On the helical face of the flagellar secretion chaperone FliS, an arginine stood among a crowd of aromatic and aliphatic side chains. That face was our target, and the binder was an antibody Fv, with chains VH and VL.

Here is the target sequence: MYTNKSKNLQKYKLTEESSFIVKDKSAVISAILIELKRSMNIVVEKIESTKEWKPSDEDIKLKNTHFTKALTAIYSLQVSLNFDEGGNIALKLFQLYEYCRQQLIKGYSKKVVSGIKKAVEAIVSISEAWQIGVKNAKTA

And here is the starting design: VH: QVQLVQSGAEVKKPGASVKVSCKAFGYSFIRQYMHWVRQAPGQGLEWVGWILPVLGKTNYAQKFQGRVTMTRDTSISTAYMELSRLRSDDTAVYYCARGRLLYDILDIWGQGTMVTVSS VL: DIQMTQSPSSVSASVGDRVTIACRASESVDLFLNWYQQRPGKAPQLLIYATDNLESGVPSRFSGSGSGTDFTLTINSLQPEDFATYYCQQNVEVPYTFGGGTKLEIK

Predicted starting complex, target first:
């Protein structure tokens, strides 16, 4: 159980070292935001369901899998930012993603969902603003 | 090659300040945390704080709050730690260490800077 | 703050021995427990991260285990270069506290 969780963390350490580069950043950023939201919500759900006596191996595995997916998604969003071109907006987004990372780690480790839920709300807001910006660019 | 190179040893009197530098090579300085950890002679490791260079945001252990200031110069990939109102029990080796963004693991350490505080 | 307690504070052992070092956290740190090795006069080096993942270049004779509050570093078949001080550290929340260290000395 803990062995599988630790091996997943090792895989995502290796992902961090490989840096992510994409052709169509707008579509990729949208997909990452959607998947991040989904993974954080699964982590919230599974924190609650694995507090009970004899939680299922499947629920523990899902919790750990989506925790590492969410961390990797946050990392991908943070490394994708261009501080030279994005200026103050890029700095604010980096700070917000860092908040989400801290809340996810704290909530996962302490089995407390409130901070993760606030992070989800922040990601939803970013995702909605991003989708509006993508639609406006396509219709221009 | 990834490495951290620190400034040389310092000898200070009580009440003075010291500023230690840490220059980063071979990685994206602004995107990774920089931690400071100290070790008094014959003692264990003590976390002092971190700076996130891209934001200039800092976090200090409570015991150092009000006496430590961490800064950086992103143009030369260098972090600084300044400790004021020095006391004899601040005598220690001060290390900088890179914290990886994903899990904040201290994977690369500087060589250490000896700060001696004596009358 | 999360307090990290290591035991023993020192241990004498011979080349070829197996040594076990314990680390206990005052509250759960889940898997966010790291081990560092410090040779005399040198900076610490990351040895194991997230409980049981060996850092690149670390020999397979090192292993980590545990979860929650209780963690163990094991060194199989000690080599001369393993005589050093070992520190555990939690990185779940600031301040990122270290254990008091375990000095491994040659017998």
């Amino acid at each position: 159980m803990y062995t599988n969780k630790s091996k997943n963390l090792q895989k995502y350490k290796l992902t961090e070292e490989s840096s992510f580069i994409v052709k169509d950043k707008s579509a990729v950023i949208s997909a990452i935001l959607i998947e991040l939201k989904r993974s954080m919500n699964i982590v919230v759900e599974k924190i609650e369901s694995t507090k009970e006596w004899k939680p299922s191996d499947e629920d523990i595995k899902l919790k750990n899998t989506h925790f590492t997916k969410a961390l990797t998604a946050i990392y991908s969003l943070q490394v994708s930012l261009n501080f030279d071109e994005g200026g103050n907006i890029a700095l604010k987004l980096f700070q917000l993603y860092e908040y989400c990372r801290q809340q996810l780690i704290k909530g996962y480790s302490k089995k407390v969902v409130s901070g993760i839920k606030k992070a989800v709300e922040a990601i939803v807001s970013i995702s909605e603003a991003w989708q509006i910006g993508v639609k406006n660019a396509k219709t221009a | 090659q990834v490495q951290l190179v620190q400034s040389g040893a310092e000898v200070k009197k009580p009440g003075a300040s010291v500023k230690v530098s840490c220059k980063a090579f071979g990685y994206s300085f602004i995107r990774q945390y920089m931690h400071w950890v100290r070790q008094a002679p014959g003692q264990g490791l003590e976390w002092v704080g971190w700076i996130l260079p891209v934001l200039g945001k800092t976090n200090y252990a409570q015991k150092f709050q009000g006496r430590v200031t961490m800064t950086r110069d992103t143009s030369i990939s260098t972090a600084y730690m300044e400790l004021s109102r020095l006391r004899s029990d601040d005598t220690a080796v001060y290390y900088c260490a890179r914290g990886r963004l994903l899990y904040d693991i201290l994977d690369i350490w500087g060589q250490g800077t000896m700060v001696t505080v004596s009358s | 703050d999360i307090q990290m307690t290591q035991s023993p504070s020192s241990v004498s052992a011979s080349v070829g021995d197996r040594v076990t070092i314990a680390c206990r956290a005052s509250e759960s740190v889940d898997l966010f427990l790291n081990w560092y090795q410090q040779r005399p006069g040198k900076a610490p080096q990351l040895l194991i991260y997230a409980t049981d993942n060996l850092e690149s270049g670390v020999p397979s004779r090192f292993s980590g285990s545990g979860s929650g509050t209780d963690f163990t570093l094991t060194i199989n078949s000690l080599q001369p270069e393993d005589f050093a001080t070992y520190y555990c550290q939690q990185n779940v929340e600031v301040p990122y506290t270290f254990g008091g260290g375990t000095k491994l000395e040659i017998k």

All structures and binding effects were computed, and none was measured. I number residues sequentially along each chain, without an antibody numbering scheme, and I call the best design at any moment the template.

Engineered into the starting design, leucine in place of VH Tyr33 greatly loosened predicted binding. The tyrosine, in CDR-H1, had rested against the target's Glu98 and hydrogen-bonded to it. The mutant could not be placed reliably, so I can only infer that a shorter side chain with no hydrogen-bond donor was a poor partner for that carboxylate.

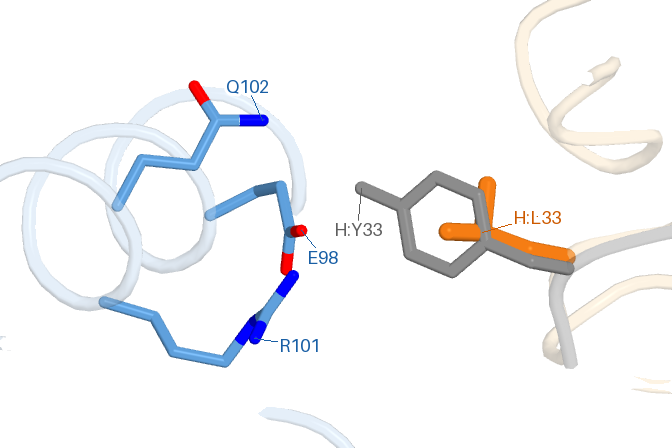
Leucine (orange) in place of VH Tyr33 (gray), with the mutant laid onto the earlier pose and target Glu98, Arg101 and Gln102 in blue. Here and below, any dashes link polar atoms that lie close in one sampled model; the text follows the consensus of the predictions, so the two can differ.

The way I read the prediction, serine in place of VH Leu55 was a loss for binding. From CDR-H2, the leucine had lain against Leu91, Phe94 and Gln95 of the target. The mutant's pose was uncertain, but a small polar side chain presumably covered this largely greasy patch less well.

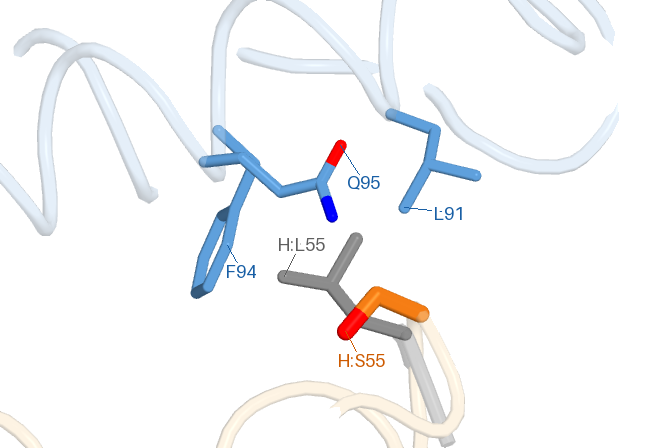
Serine in place of VH Leu55, beside target Leu91, Phe94 and Gln95.

With serine in place of VL Asp30, the modelled interface became stronger. This CDR-L1 position kept its contact with the target's Ser109 and gave up a salt bridge to its Lys5. Over in CDR-H3, VH Arg100 lost its contact with target Glu16 and its salt bridge to Glu17, but also escaped the like charge of target Lys13. That mixed ledger did not clearly explain the gain. The mutant became the template.

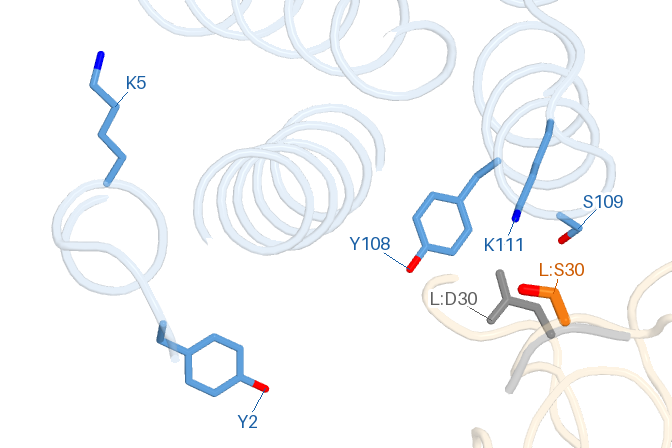
Serine in place of VL Asp30, with target Lys5, Tyr108 and Ser109 among the residues drawn.

Introduced into this template, tryptophan in place of VH Arg31 gave a predicted affinity that was severely compromised. The CDR-H1 arginine had nestled against target Val79, Phe83 and Phe94 while hydrogen-bonding to the backbone of Leu81, in a target loop. No trustworthy pose emerged for the mutant. My inference is that a broad, rigid ring could not imitate a flexible chain with a polar tip.

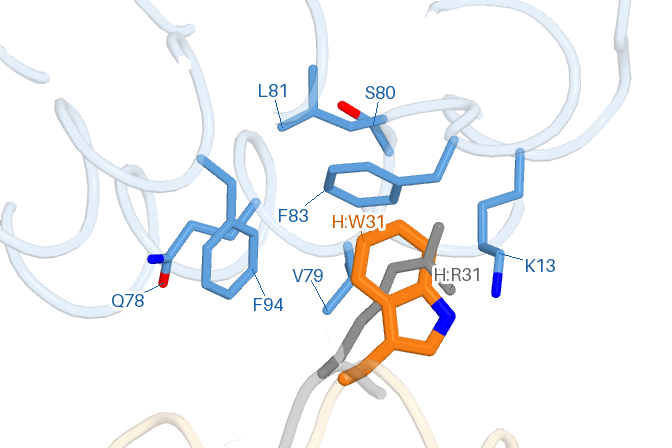
Tryptophan in place of VH Arg31, near target Val79, Leu81, Phe83 and Phe94.

In the mutant with tryptophan in place of VH Arg31, phenylalanine in place of VH Tyr103 and methionine in place of VL Leu31, predicted recognition of the target was far poorer. In the template, VH Tyr103 had held no lasting contact and VL Leu31 had only grazed target Tyr108. The new complex was too uncertain to read. Tryptophan had been very costly alone and may have sufficed here, leaving the effects of its companions unknown.

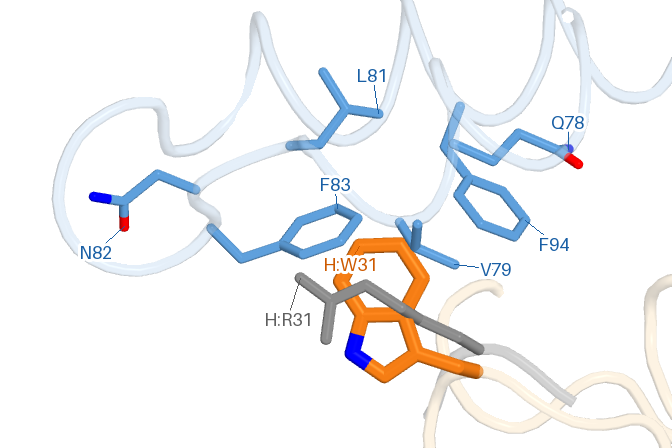
Tryptophan in place of VH Arg31 in the combined mutant, with target Val79, Leu81, Phe83 and Phe94.

When lysine was put in place of VH Tyr33, binding was expected to be poorer. In this template the tyrosine hydrogen-bonded to both Glu98 and Gln102 of the target. Lysine made a salt bridge to Glu98, but it also brought its charge close to the target's Arg101, and the backbone of VH Leu101 lost its hydrogen bond to that arginine. Taken with the earlier leucine, this suggested that the spot suited an uncharged ring bearing a donor.

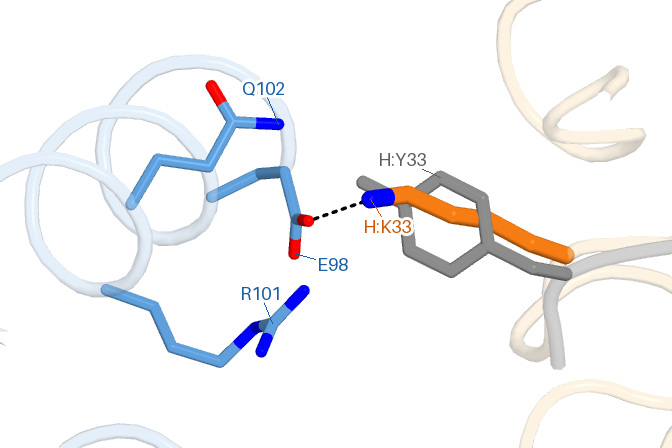
Lysine in place of VH Tyr33, with the old binder laid onto the new pose, near target Glu98, Arg101 and Gln102.

Engineered into the template, glutamine in place of VL Glu27 roughly preserved computed binding. A salt bridge from CDR-L1 to the target's Lys110 dwindled to a glancing touch. Ion pairs often gain little over interacting with water, which may be why this one seemed dispensable. The template kept its glutamate.

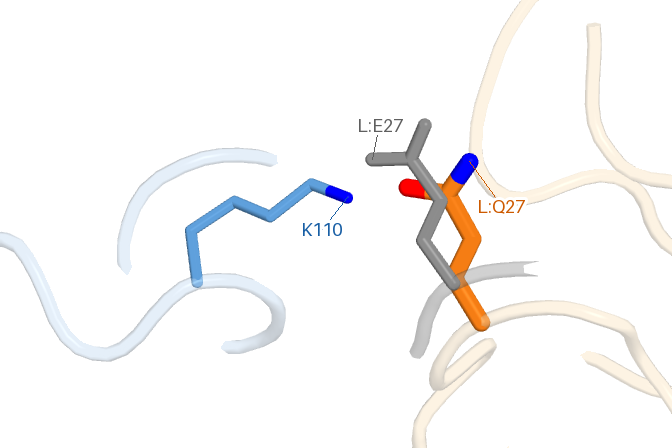
Glutamine in place of VL Glu27, beside target Lys110.

As I saw it, arginine in place of VH Leu101 was a large gain for predicted binding. The CDR-H3 leucine had leaned on target Tyr75 and Gln78, with its backbone bonded to target Arg101. The new side chain stayed against Tyr75 and hydrogen-bonded to Gln78. Elsewhere, VH Arg31 gained a hydrogen bond to the backbone of target Val79, and VH Leu102 reached target Thr72. These additions apparently outweighed losing the backbone bond and setting a like charge near the target's Arg101. This mutant became the template.

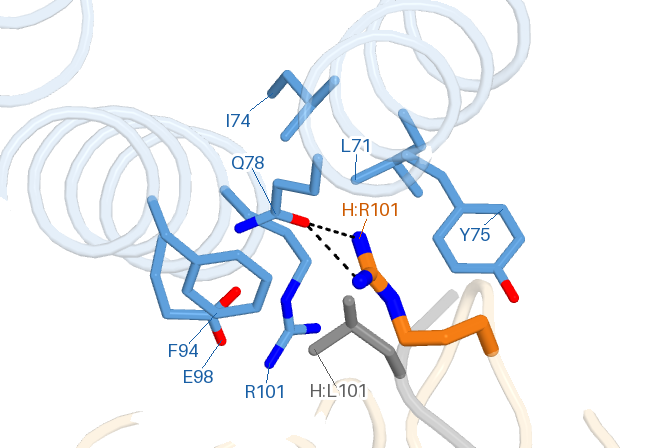
Arginine in place of VH Leu101, among target Tyr75, Gln78, Glu98 and Arg101.

With phenylalanine in place of VH Arg101, the computed interface became weaker. The ring still met target Tyr75 but could not hydrogen-bond to Gln78. VH Arg31 also let go of target Val79, and VH Leu102 of target Thr72. Much of what had arrived with arginine left with it, suggesting that bulk against Tyr75 was no substitute.

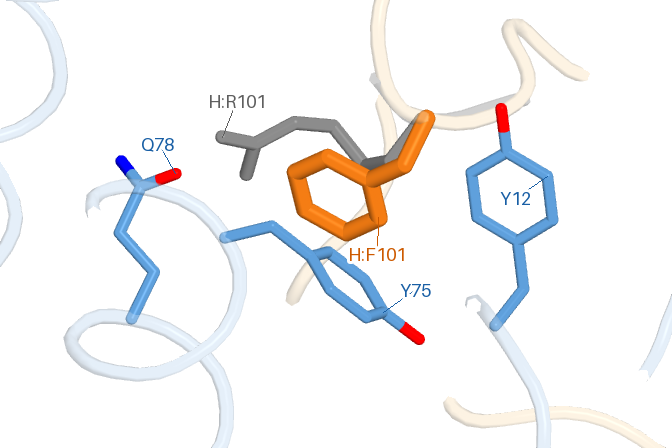
Phenylalanine in place of VH Arg101, with the old binder laid onto the new pose, near target Tyr12, Tyr75 and Gln78.

In the mutant carrying glutamine in place of VL Leu31, modelled recognition was essentially unchanged. Where leucine had merely brushed the target's Tyr108, glutamine settled against it and formed a hydrogen bond. Perhaps that bond only repaid the cost of taking an amide out of water. The edit was not carried forward.

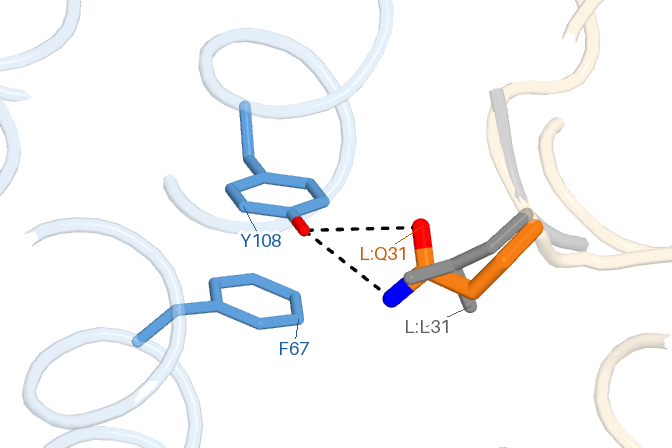
Glutamine in place of VL Leu31, beside target Phe67 and Tyr108.

When isoleucine was put in place of VH Leu55, binding was predicted to be poorer. Isoleucine kept the contact with target Gln95 but lost those with Leu91 and Phe94, and VH Arg31 lost its bond to the backbone of target Val79. Isoleucine is about as greasy as leucine but branches nearer the backbone. Alongside the serine result, that pointed to a need for shape and reach as well as hydrophobicity.

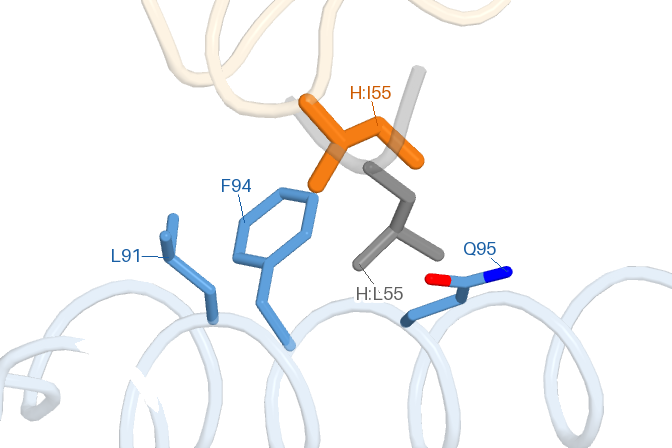
Isoleucine in place of VH Leu55, with target Leu91, Phe94 and Gln95.

Introduced into CDR-H3, glutamine in place of VH Leu102 gave a reduced predicted affinity. Leucine had spanned target Leu71, Thr72 and Tyr75, whereas glutamine held only Leu71 and made a backbone hydrogen bond to target Arg101. The binder also shifted: VH Arg101 paired with target Glu98 and VL Leu31 met target Tyr2, while VL Ser28 lost a backbone bond to target Lys110 and VL Phe32 left target Phe67. A polar amide probably suited this patch poorly, though the movement made the cause hard to locate.

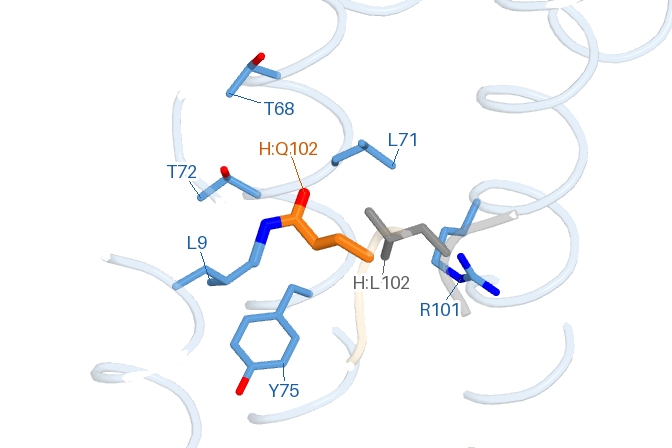
Glutamine in place of VH Leu102, near target Leu71, Thr72, Tyr75 and Arg101.

Engineered together into the template, proline in place of VH Arg101, glycine in place of VH Leu102 and aspartate in place of VL Ser30 sharply loosened predicted binding. Proline stayed against target Tyr75 without the bond to Gln78. Glycine made a backbone bond to target Arg101 but surrendered the leucine's packing. Aspartate still touched target Ser109, and the binder moved, with VL Leu31 meeting target Lys5. Stripping contacts from CDR-H3 was a plausible cause, but aspartate had also been the poorer choice earlier, and I could not divide the blame.

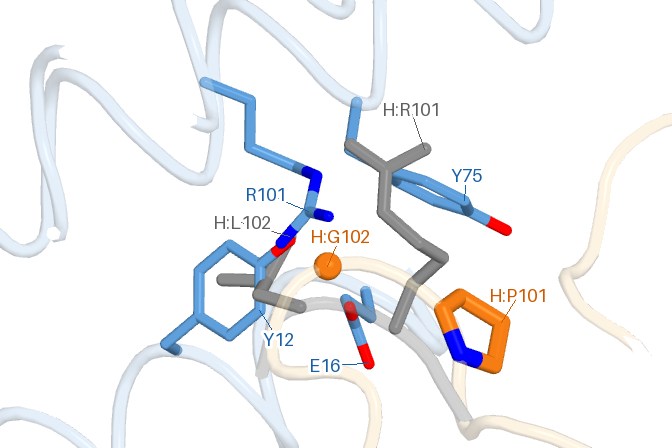
Proline in place of VH Arg101 and glycine in place of VH Leu102, with the old binder laid onto the new pose, near target Tyr12, Glu16, Tyr75 and Arg101.

To my eye, the combination of leucine in place of VH Arg101, proline in place of VH Leu102 and lysine in place of VL Asn53 was a gain for predicted binding. Leucine lay against the target's Tyr75 and Arg101. Proline covered target Leu71 and Tyr75 while its backbone hydrogen-bonded to that same arginine. In CDR-L2, neither asparagine nor lysine made a persistent contact. The gain came even though VH Arg31 lost its bond to the backbone of target Gln78 and its contact with Phe94, and VH Tyr103 left target Phe67.

Proline may have steadied the loop while supplying nonpolar surface that glutamine and glycine could not match. It was never tried alone, however, so the credit belonged to the combination, which became the template.

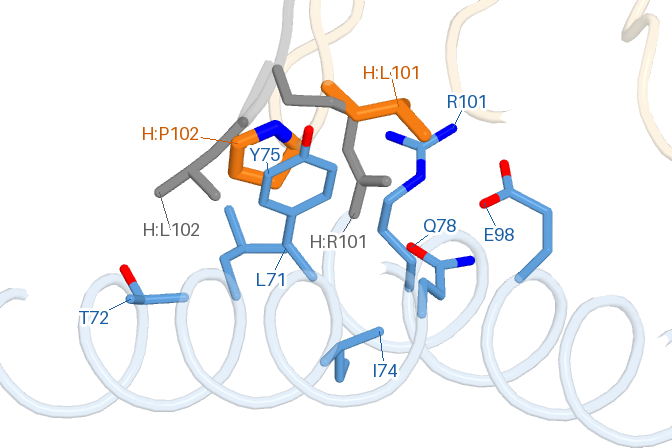
Leucine in place of VH Arg101 and proline in place of VH Leu102, among target Leu71, Tyr75, Gln78 and Arg101.

That mutant was the best design overall, with a confidently modelled interface and predicted binding far better than at the start. Since VH position 101 had returned to leucine, its net edits were serine in place of VL Asp30, proline in place of VH Leu102 and lysine in place of VL Asn53.

Here is its sequence: VH: QVQLVQSGAEVKKPGASVKVSCKAFGYSFIRQYMHWVRQAPGQGLEWVGWILPVLGKTNYAQKFQGRVTMTRDTSISTAYMELSRLRSDDTAVYYCARGRLPYDILDIWGQGTMVTVSS VL: DIQMTQSPSSVSASVGDRVTIACRASESVSLFLNWYQQRPGKAPQLLIYATDKLESGVPSRFSGSGSGTDFTLTINSLQPEDFATYYCQQNVEVPYTFGGGTKLEIK

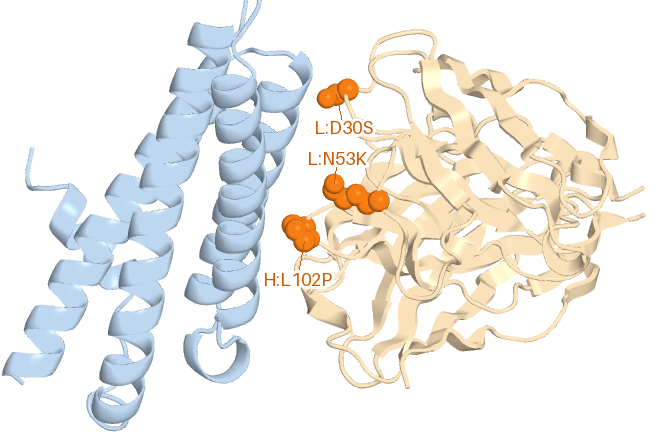
The whole final complex, with the target pale blue, the binder pale orange and the side chains that differ from the start as orange spheres.

So what did FliS want from a binder? The predictions favored nonpolar cover with well-placed hydrogen bonds. VH Ile30, Leu52 and Val54 covered the target's Phe83 and Phe94 patch, with leucine preferred at VH 55 beside them. VH 31 favored arginine, reaching the target's loop backbone, and VH 33 favored tyrosine, facing target Glu98. VL Phe32 lay against target Phe67, Ile105 and Tyr108, VL Glu93 paired with target Lys110, and small, neutral serine was preferred to aspartate at VL 30.

In CDR-H3, positions 101 and 102 were best considered together, facing the target's Leu71, Tyr75 and Arg101. Arginine was favored at VH 101 when leucine followed it, yet the best design had leucine followed by proline, in company with VL Lys53.

The predictions argued against tryptophan at VH 31, leucine or lysine at VH 33, serine or isoleucine at VH 55, phenylalanine in place of VH Arg101, and giving up nonpolar packing at VH 102. Nor did they reward a new salt bridge or hydrogen bond for its own sake: each had to fit with the contacts around it.